The target is a formylmethanofuran dehydrogenase subunit E domain-containing protein from unclassified Candidatus Omnitrophota.

Target sequence: MDKKELLKAGIRFHGHLGPYLVLGLLAGGIALKKLNCKKHFGVKVKVYGATEKPKSCLIDGLQLSTGATFGKGNILKVPAKKIKIAVSNTMNNKKLEVSLKAGLVERLSAAKTHRDSEELALDLYKSEPSVLFKLT

Starting nanobody, numbered sequentially along the chain: QVQLQESGGGLVQAGGSLRLSCAASGSTFSKYNMGWYRQAPGKEREFVAGIIGDYLEFYADSVKGRFTISRDNDTVYLQMNSLKPEDTAVYYCAAAPYSLIDFESGIAYWGQGTQVTVSS

A model of the two together, with the target as the first chain:
Amino acid sequence: MDKKELLKAGIRFHGHLGPYLVLGLLAGGIALKKLNCKKHFGVKVKVYGATEKPKSCLIDGLQLSTGATFGKGNILKVPAKKIKIAVSNTMNNKKLEVSLKAGLVERLSAAKTHRDSEELALDLYKSEPSVLFKLT
Amino acid sequence: QVQLQESGGGLVQAGGSLRLSCAASGSTFSKYNMGWYRQAPGKEREFVAGIIGDYLEFYADSVKGRFTISRDNDTVYLQMNSLKPEDTAVYYCAAAPYSLIDFESGIAYWGQGTQVTVSS
Repeated sequence: MDKKELLKAGIRFHGHLGPYLVLGLLAGGIALKKLNCKKHFGVKVKVYGATEKPKSCLIDGLQLSTGATFGKGNILKVPAKKIKIAVSNTMNNKKLEVSLKAGLVERLSAAKTHRDSEELALDLYKSEPSVLFKLT
Repeated sequence: QVQLQESGGGLVQAGGSLRLSCAASGSTFSKYNMGWYRQAPGKEREFVAGIIGDYLEFYADSVKGRFTISRDNDTVYLQMNSLKPEDTAVYYCAAAPYSLIDFESGIAYWGQGTQVTVSS
């Protein structure tokens, strides 16, 4: 699925365009690429620190980009103070953690209106992942 | 307080092309997602095309591959190619504050409409 088609699917599934939806789309994409995971059935995801809105919108993006879903039981949410996304390749047990860079956290807190959030979301979606995420 | 004015409608032969324009006035036009709807006689108004920012284009299935939406500052365009008689309708410019431009209930402002007639 090309990048624009993935975003359209995200908006229709989630119901609106927001920055956490976009971060979930992007984070899942880069994690699967780095780990060489099979989408849908070759991946497990644990999402830390995203249990309430608006942060929990990250989970909708992650479900679409990774194919891990609550229905299949291969995505879980875990309470925590900071956002962290733990992704595992279930075929070889390799793991990756994705966290948000400090500059991004500040940008997210500065968006105050729905329109600000949509503009930020488009900006983030066009950004290189290395500007947004720390991978460990 | 956004005012929308369409232009570029008219009579065209089947297979022909038209380009609609929608000029917006108001202090914050860039704050809205823009789209086009149409209404044929005796039918409900239906979504045609929409654009979020200057990046993401949506199209109704009936017009995919034939119509192209684009946006420039305070003007939105609809390039209509390979026109068919069933494209005959009044075309309305629409502005929405939310990302789902393809839901009529989310439209905050409508233009007055421009007639497009495609003869066989």

All structures and binding outcomes here are computed predictions, not laboratory measurements.

## K31W+Y55E

In the starting binder, K31 of CDR1 lies against target R115, and Y55 of CDR2 against target K4, Y125 and K126; their backbones hydrogen-bond to R115 and K4, respectively. Substituting both is predicted to be harmful. The candidate cannot be placed reliably on the target, so neither substitution can be singled out.

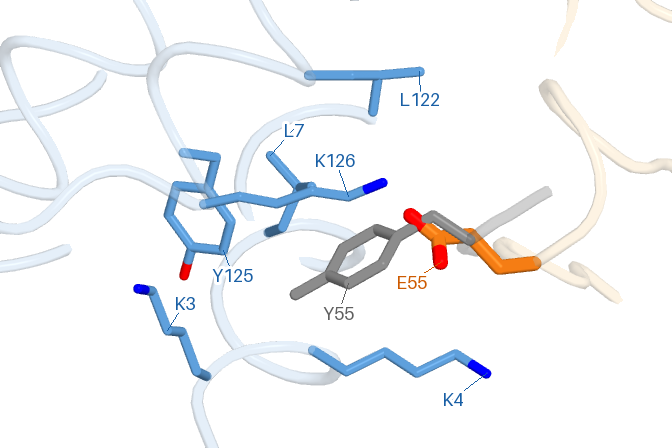
Y55E near target K4, Y125 and K126, with the old side chain gray, the new one orange and target residues blue. Dashes in these pictures mark polar contacts in a single prediction; the discussion ignores those that don't recur across predictions.

## L100I

Binder L100, in CDR3, rests against G15 in a target loop. The change to isoleucine is predicted to be harmless but brings no gain. I100 only grazes G15, which suggests that a close fit here matters little. The starting design remains the running best.

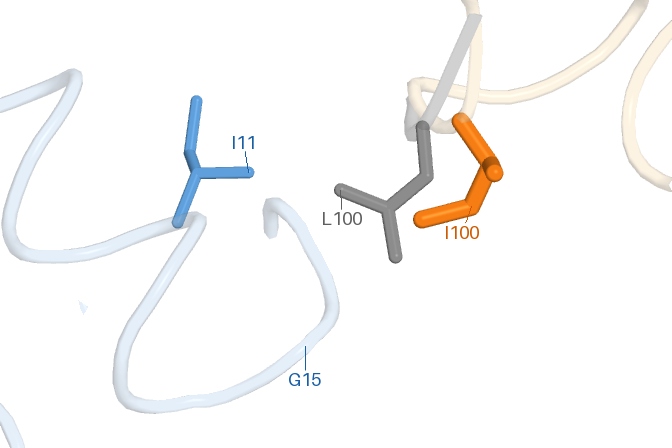
L100I beside target I11 and G15.

## L56T

Binder L56, in CDR2, sits against K4, L7 and K8 of a target helix. Threonine here is predicted to be harmful, leaving no dependable binding arrangement. Being shorter and more polar, it probably cannot cover the nonpolar surface offered by the target's leucine and lysine stems.

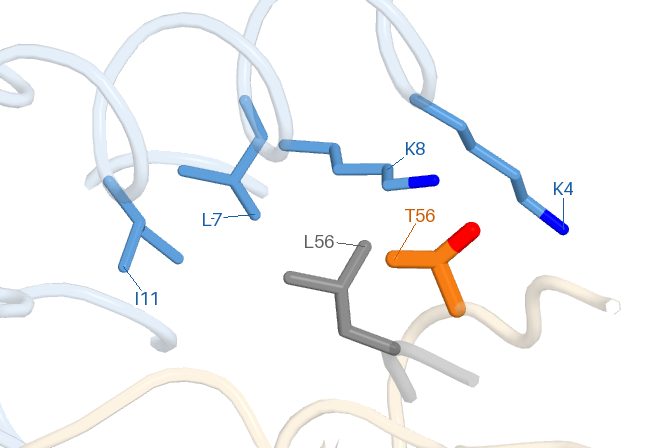
L56T with target K4, L7, K8 and I11.

## D102E

Binder D102, in CDR3, forms a salt bridge with target R12. Lengthening it to glutamate is predicted to be helpful, and this candidate becomes the running best. E102 keeps the bridge, while another, between binder D54 and target K126, disappears. The extra methylene may let the carboxylate reach the arginine more comfortably, although the contacts alone do not explain the gain.

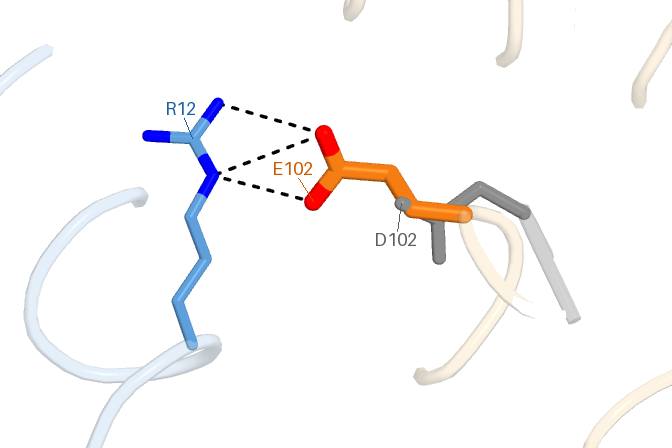
D102E beside target R12.

## K31G+Y55E+Y98K+E102M

Binder K31 now only brushes target R115, while Y55 meets K4, Y125 and K126, Y98 of CDR3 meets H114, and E102 pairs with R12. Together, the substitutions are predicted to be severely harmful. E55 gains a salt bridge to target K126 but gives up the ring's packing, and M102 touches R12 without complementing its charge. Either loss could outweigh the new bridge.

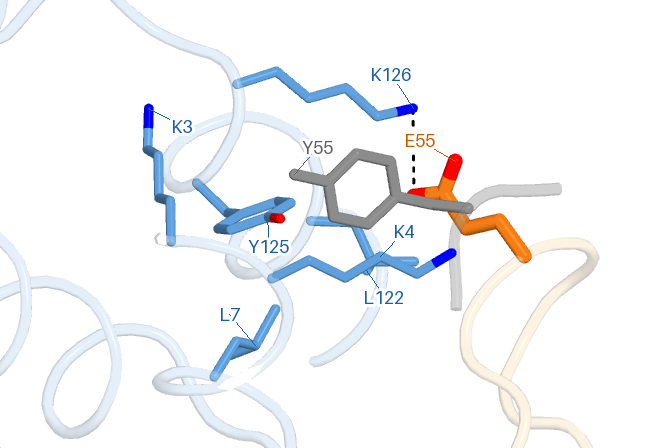
Y55E near target K4, Y125 and K126.

## I52V+Y55W+F58W+S99K

Besides Y55, this candidate alters binder I52, which skims target I11, L17 and L122; F58, which lies against K8 and R12; and S99, which touches L17 and hydrogen-bonds to its backbone and to E118. The set is predicted to be very harmful. W55 spreads onto target L7 and L122, and W58 trades R12 for I11, but K99 loses the serine's hydrogen bonds. Broader aromatic contact apparently cannot compensate, though no substitution is isolated.

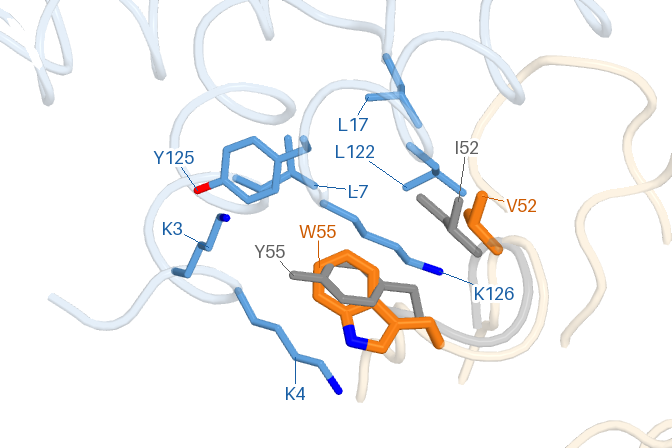
Y55W and I52V near target K4, L7, L17, L122, Y125 and K126.

## I52V+Y98G

Binder I52 has only glancing contacts, whereas Y98 leans on target H114. Shrinking both is predicted to be harmful. V52 and G98 scarcely reach the target, and the neighboring binder S99 loses its hold on L17 and E118. The cost may therefore arise indirectly, through a shift in CDR3.

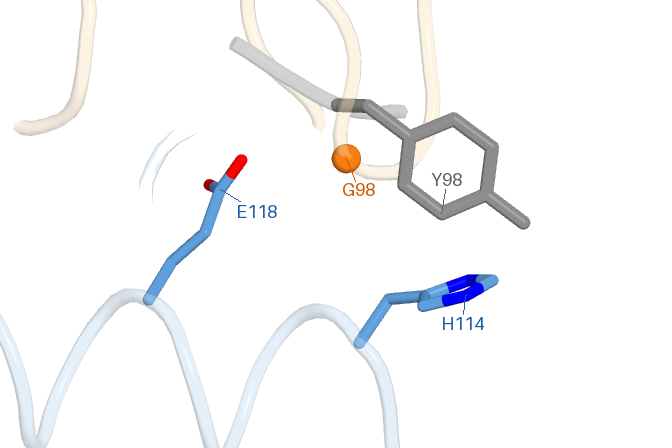
Y98G with target H114 and E118.

## N33S+Y55D+Y98T+L100I

Binder N33, in CDR1, hydrogen-bonds to target E118; Y55 covers K4, Y125 and K126, Y98 meets H114, and L100 meets G15. This combination is predicted to be harmful. S33 has no lasting contact, D55 retains only the backbone bond to K4, and T98 leaves H114. These losses seem to outweigh a new salt bridge from binder K31 to target E119.

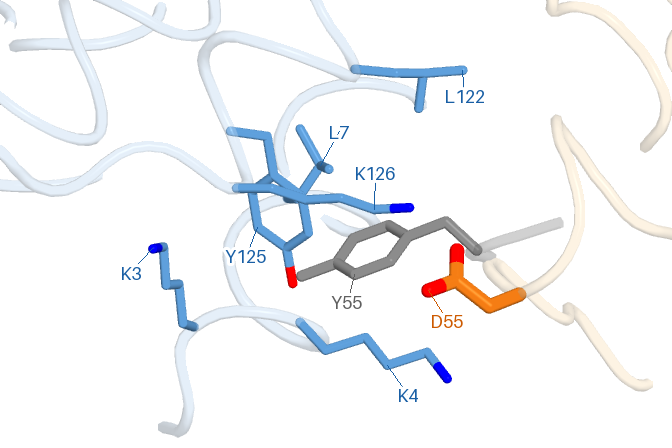
Y55D near target K4, Y125 and K126.

## K31S

Binder K31 makes only light contact with target R115. Serine in its place is predicted to be harmful. S31 actually settles closer against R115, but binder Y55 leaves target Y125 and binder S99 leaves L17. The penalty may come from these distant changes rather than from the serine's own contact.

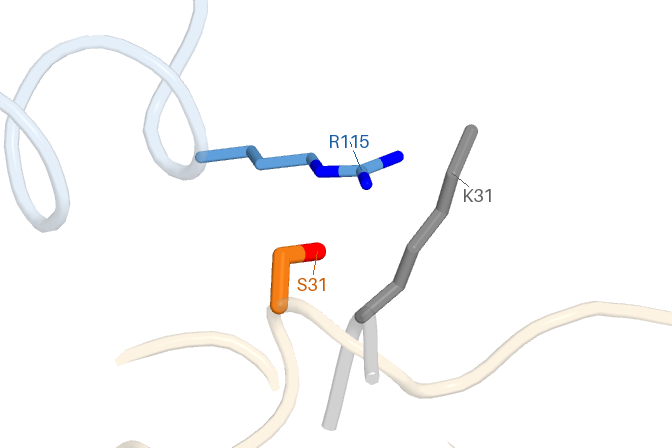
K31S beside target R115.

## N33T+Y55N

Binder N33 supplies a hydrogen bond to target E118, and Y55 a ring against K4, Y125 and K126. Replacing both is predicted to be strongly harmful. T33 makes no persistent contact, and N55 keeps just its backbone bond to K4. The likely explanation is that threonine is too short to reach the glutamate and asparagine too small to stand in for the ring.

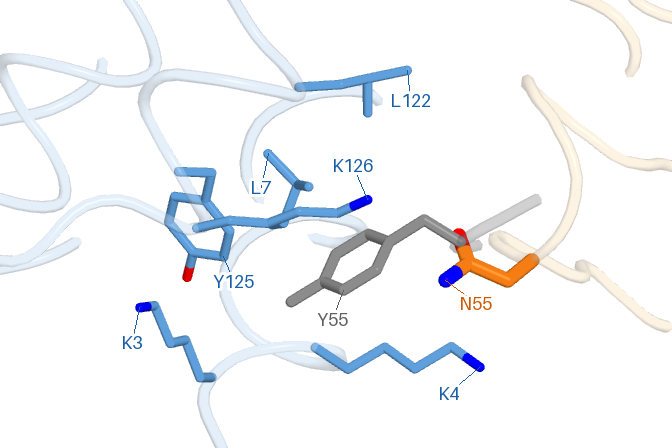
Y55N near target K4, Y125 and K126.

## L56T with E102 present

Binder L56 still contacts target K4, L7 and K8 in the running best. In this background, threonine is predicted to be severely harmful. Once again no reliable complex emerges, strengthening the inference that the leucine's nonpolar contact anchors CDR2.

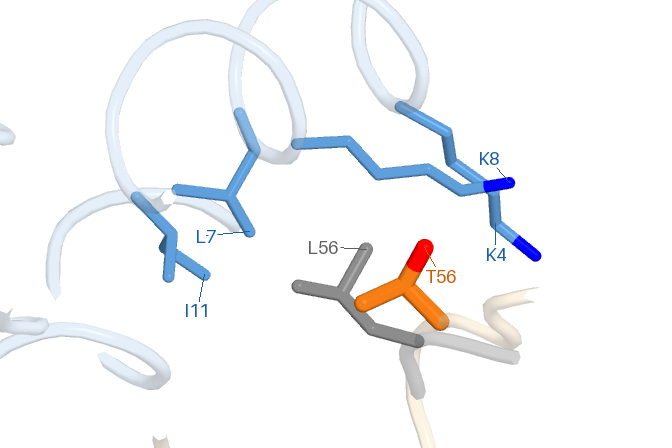
L56T near target K4, L7, K8 and I11.

## I52L+F58L+Y98S+L100V

Binder I52 lightly touches target I11, L17 and L122, while F58 meets K8 and R12, Y98 meets H114, and L100 meets G15. The candidate is predicted to be harmful. L58 no longer reaches R12, S98 leaves H114, and V100 only grazes G15. Thinner packing overall is a plausible cause, despite the restored bridge between binder D54 and target K126.

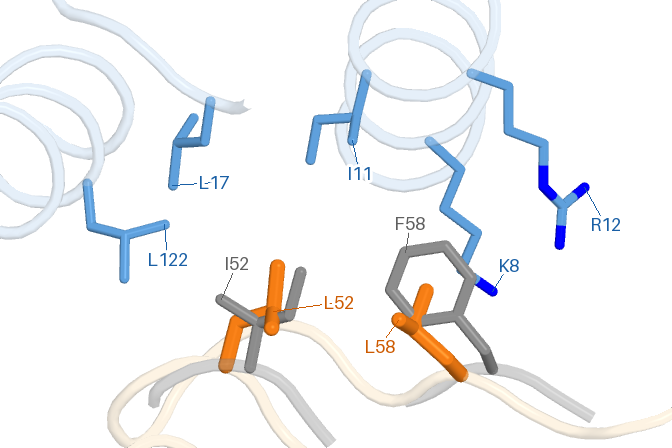
F58L and I52L with target K8, I11, R12, L17 and L122.

## Y55G

Binder Y55, which contacts target K4, Y125 and K126, is here substituted alone. Removing its side chain is predicted to be harmful. G55 keeps only a faint contact with K4 and loses the backbone hydrogen bond. The ring probably both covers target surface and helps hold CDR2 in place.

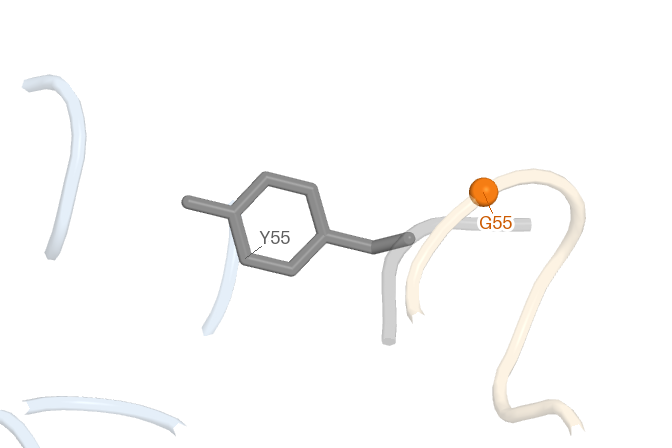
Y55G, with the old binder laid onto the new pose and no target residue close enough to be drawn.

## G53R+Y98G

Binder G53, in CDR2, just brushes target L122, and Y98 rests against H114. This pair is predicted to be helpful and becomes the running best. R53 lies along target R115 and L122 and forms a salt bridge with E119, despite the nearby positive charge of R115. G98 contributes little contact, and binder S99 keeps its bond to the L17 backbone while losing other contacts. Arginine's reach and charge are the likelier source of the gain, but it is not tested alone.

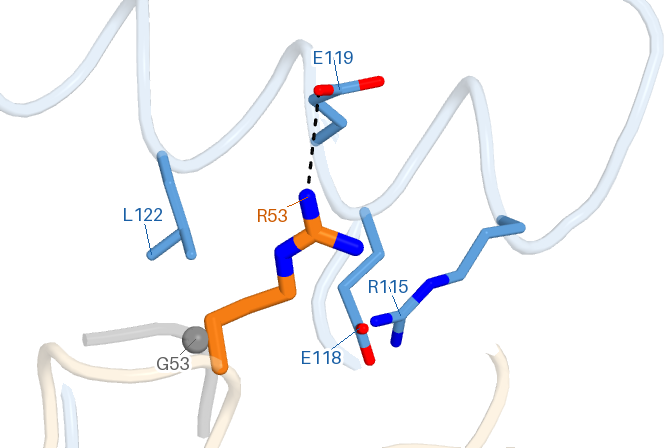
G53R among target R115, E118, E119 and L122.

## Y55P+G98A+L100P+E102L

Binder Y55 now meets target K4, L122 and K126; G98 skims H114 and E118, L100 contacts G15, and E102 bridges to R12. Changing all four is predicted to be harmful. A98 meets H114 and P100 meets H16, but P55 loses the ring's packing and L102 cannot form a salt bridge. Binder S99 also loses its bond to the L17 backbone, perhaps because the adjacent proline constrains the loop.

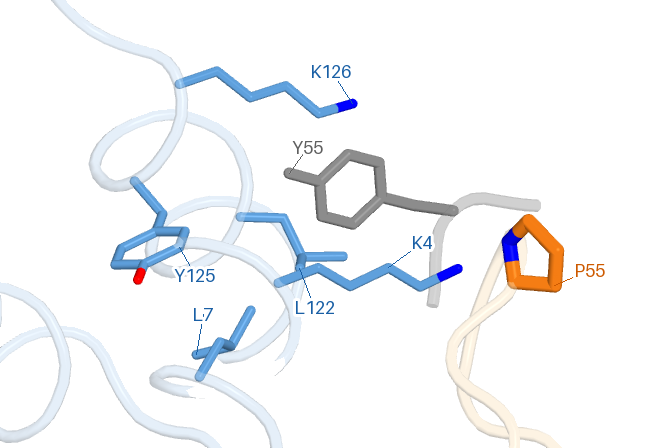
Y55P near target K4, L7, L122, Y125 and K126.

## S30R+K31S+P97S+I101V

In CDR1, binder S30 hydrogen-bonds through its backbone to target R115, which K31 only brushes. In CDR3, P97 grazes target H114 and I101 has no stable contact. These substitutions are predicted to be helpful, giving a new running best. The backbones of R30 and S31 both bond to R115. S97 and V101 make no steady contact, yet binder S99 now nestles against target H16 and L17 and hydrogen-bonds to E118. Better seating of the loops may be responsible; since K31S alone was unfavorable earlier, its effect probably depends on context.

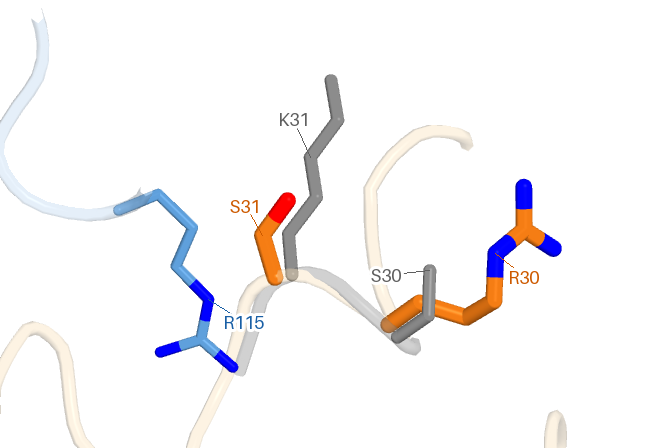
K31S and S30R beside target R115.

## Y55N+L56H+S99V+L100I

Binder Y55 and L56 together cover target K4, L7, K8, L122 and K126, while S99 engages H16, L17 and E118, and L100 touches G15. The combination is predicted to be highly harmful, and no trustworthy complex results. Polar replacements in CDR2 and the loss of the serine hydroxyl in CDR3 may weaken both regions at once.

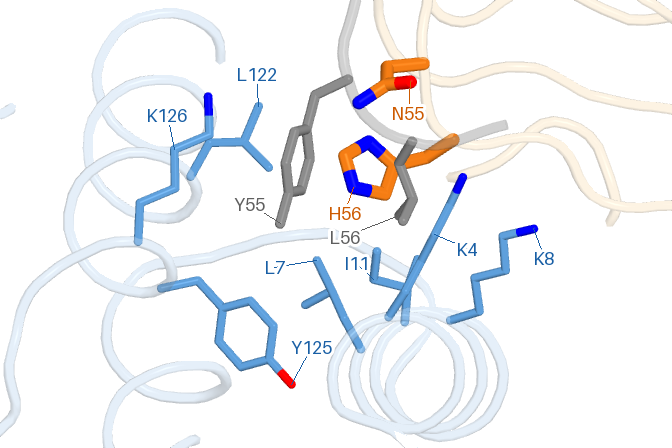
L56H and Y55N near target K4, L7, K8, L122 and K126.

## L56F+S99D

Binder L56 fits against target K4, L7 and K8, and S99 hydrogen-bonds to the L17 backbone and E118. This pair is predicted to be very harmful, with the binder's position left uncertain. Phenylalanine may be too bulky for the leucine's site, and aspartate would bring negative charge close to E118, but the two effects cannot be separated.

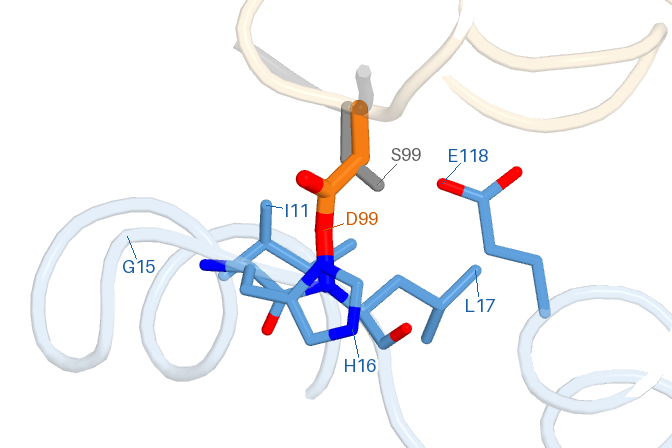
S99D with target I11, G15, H16, L17 and E118.

## The overall best and what the target favors

The overall best carries S30R+K31S+G53R+P97S+Y98G+I101V+D102E. It is predicted to bind far better than the starting design, with a confidently modelled interface.

Final sequence: QVQLQESGGGLVQAGGSLRLSCAASGSTFRSYNMGWYRQAPGKEREFVAGIIRDYLEFYADSVKGRFTISRDNDTVYLQMNSLKPEDTAVYYCAAASGSLVEFESGIAYWGQGTQVTVSS

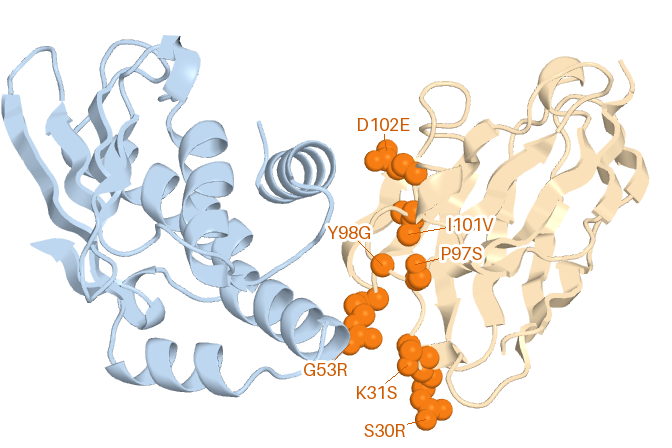
The final complex, with the target pale blue, the binder pale orange and side chains that differ from the start as orange spheres.

The predictions favor a CDR2 that covers nonpolar surface on the target's helices, including the stems of its lysines. Binder position 56 favors leucine against target K4, L7 and K8; position 55, tyrosine against K4, L122 and K126; and position 58, on weaker evidence, phenylalanine against K8.

Around this packing, they favor long side chains of complementary charge: glutamate at binder 102 for target R12, and arginine at 53, which in the final design reaches both E118 and E119. Neutral polar groups complete the interface. Binder N33 bonds to target E118, S99 to E118 and the L17 backbone, and the backbone at 30 and 31 to R115. Binder position 100 accepts isoleucine as well as leucine, and 98 needs no ring when R53 is present.

The predictions disfavor threonine at binder 56 and glycine at 55, each tested alone. They also argue, from combined substitutions only, against other replacements at those positions, shortening N33, replacing S99 or removing the charge at 102.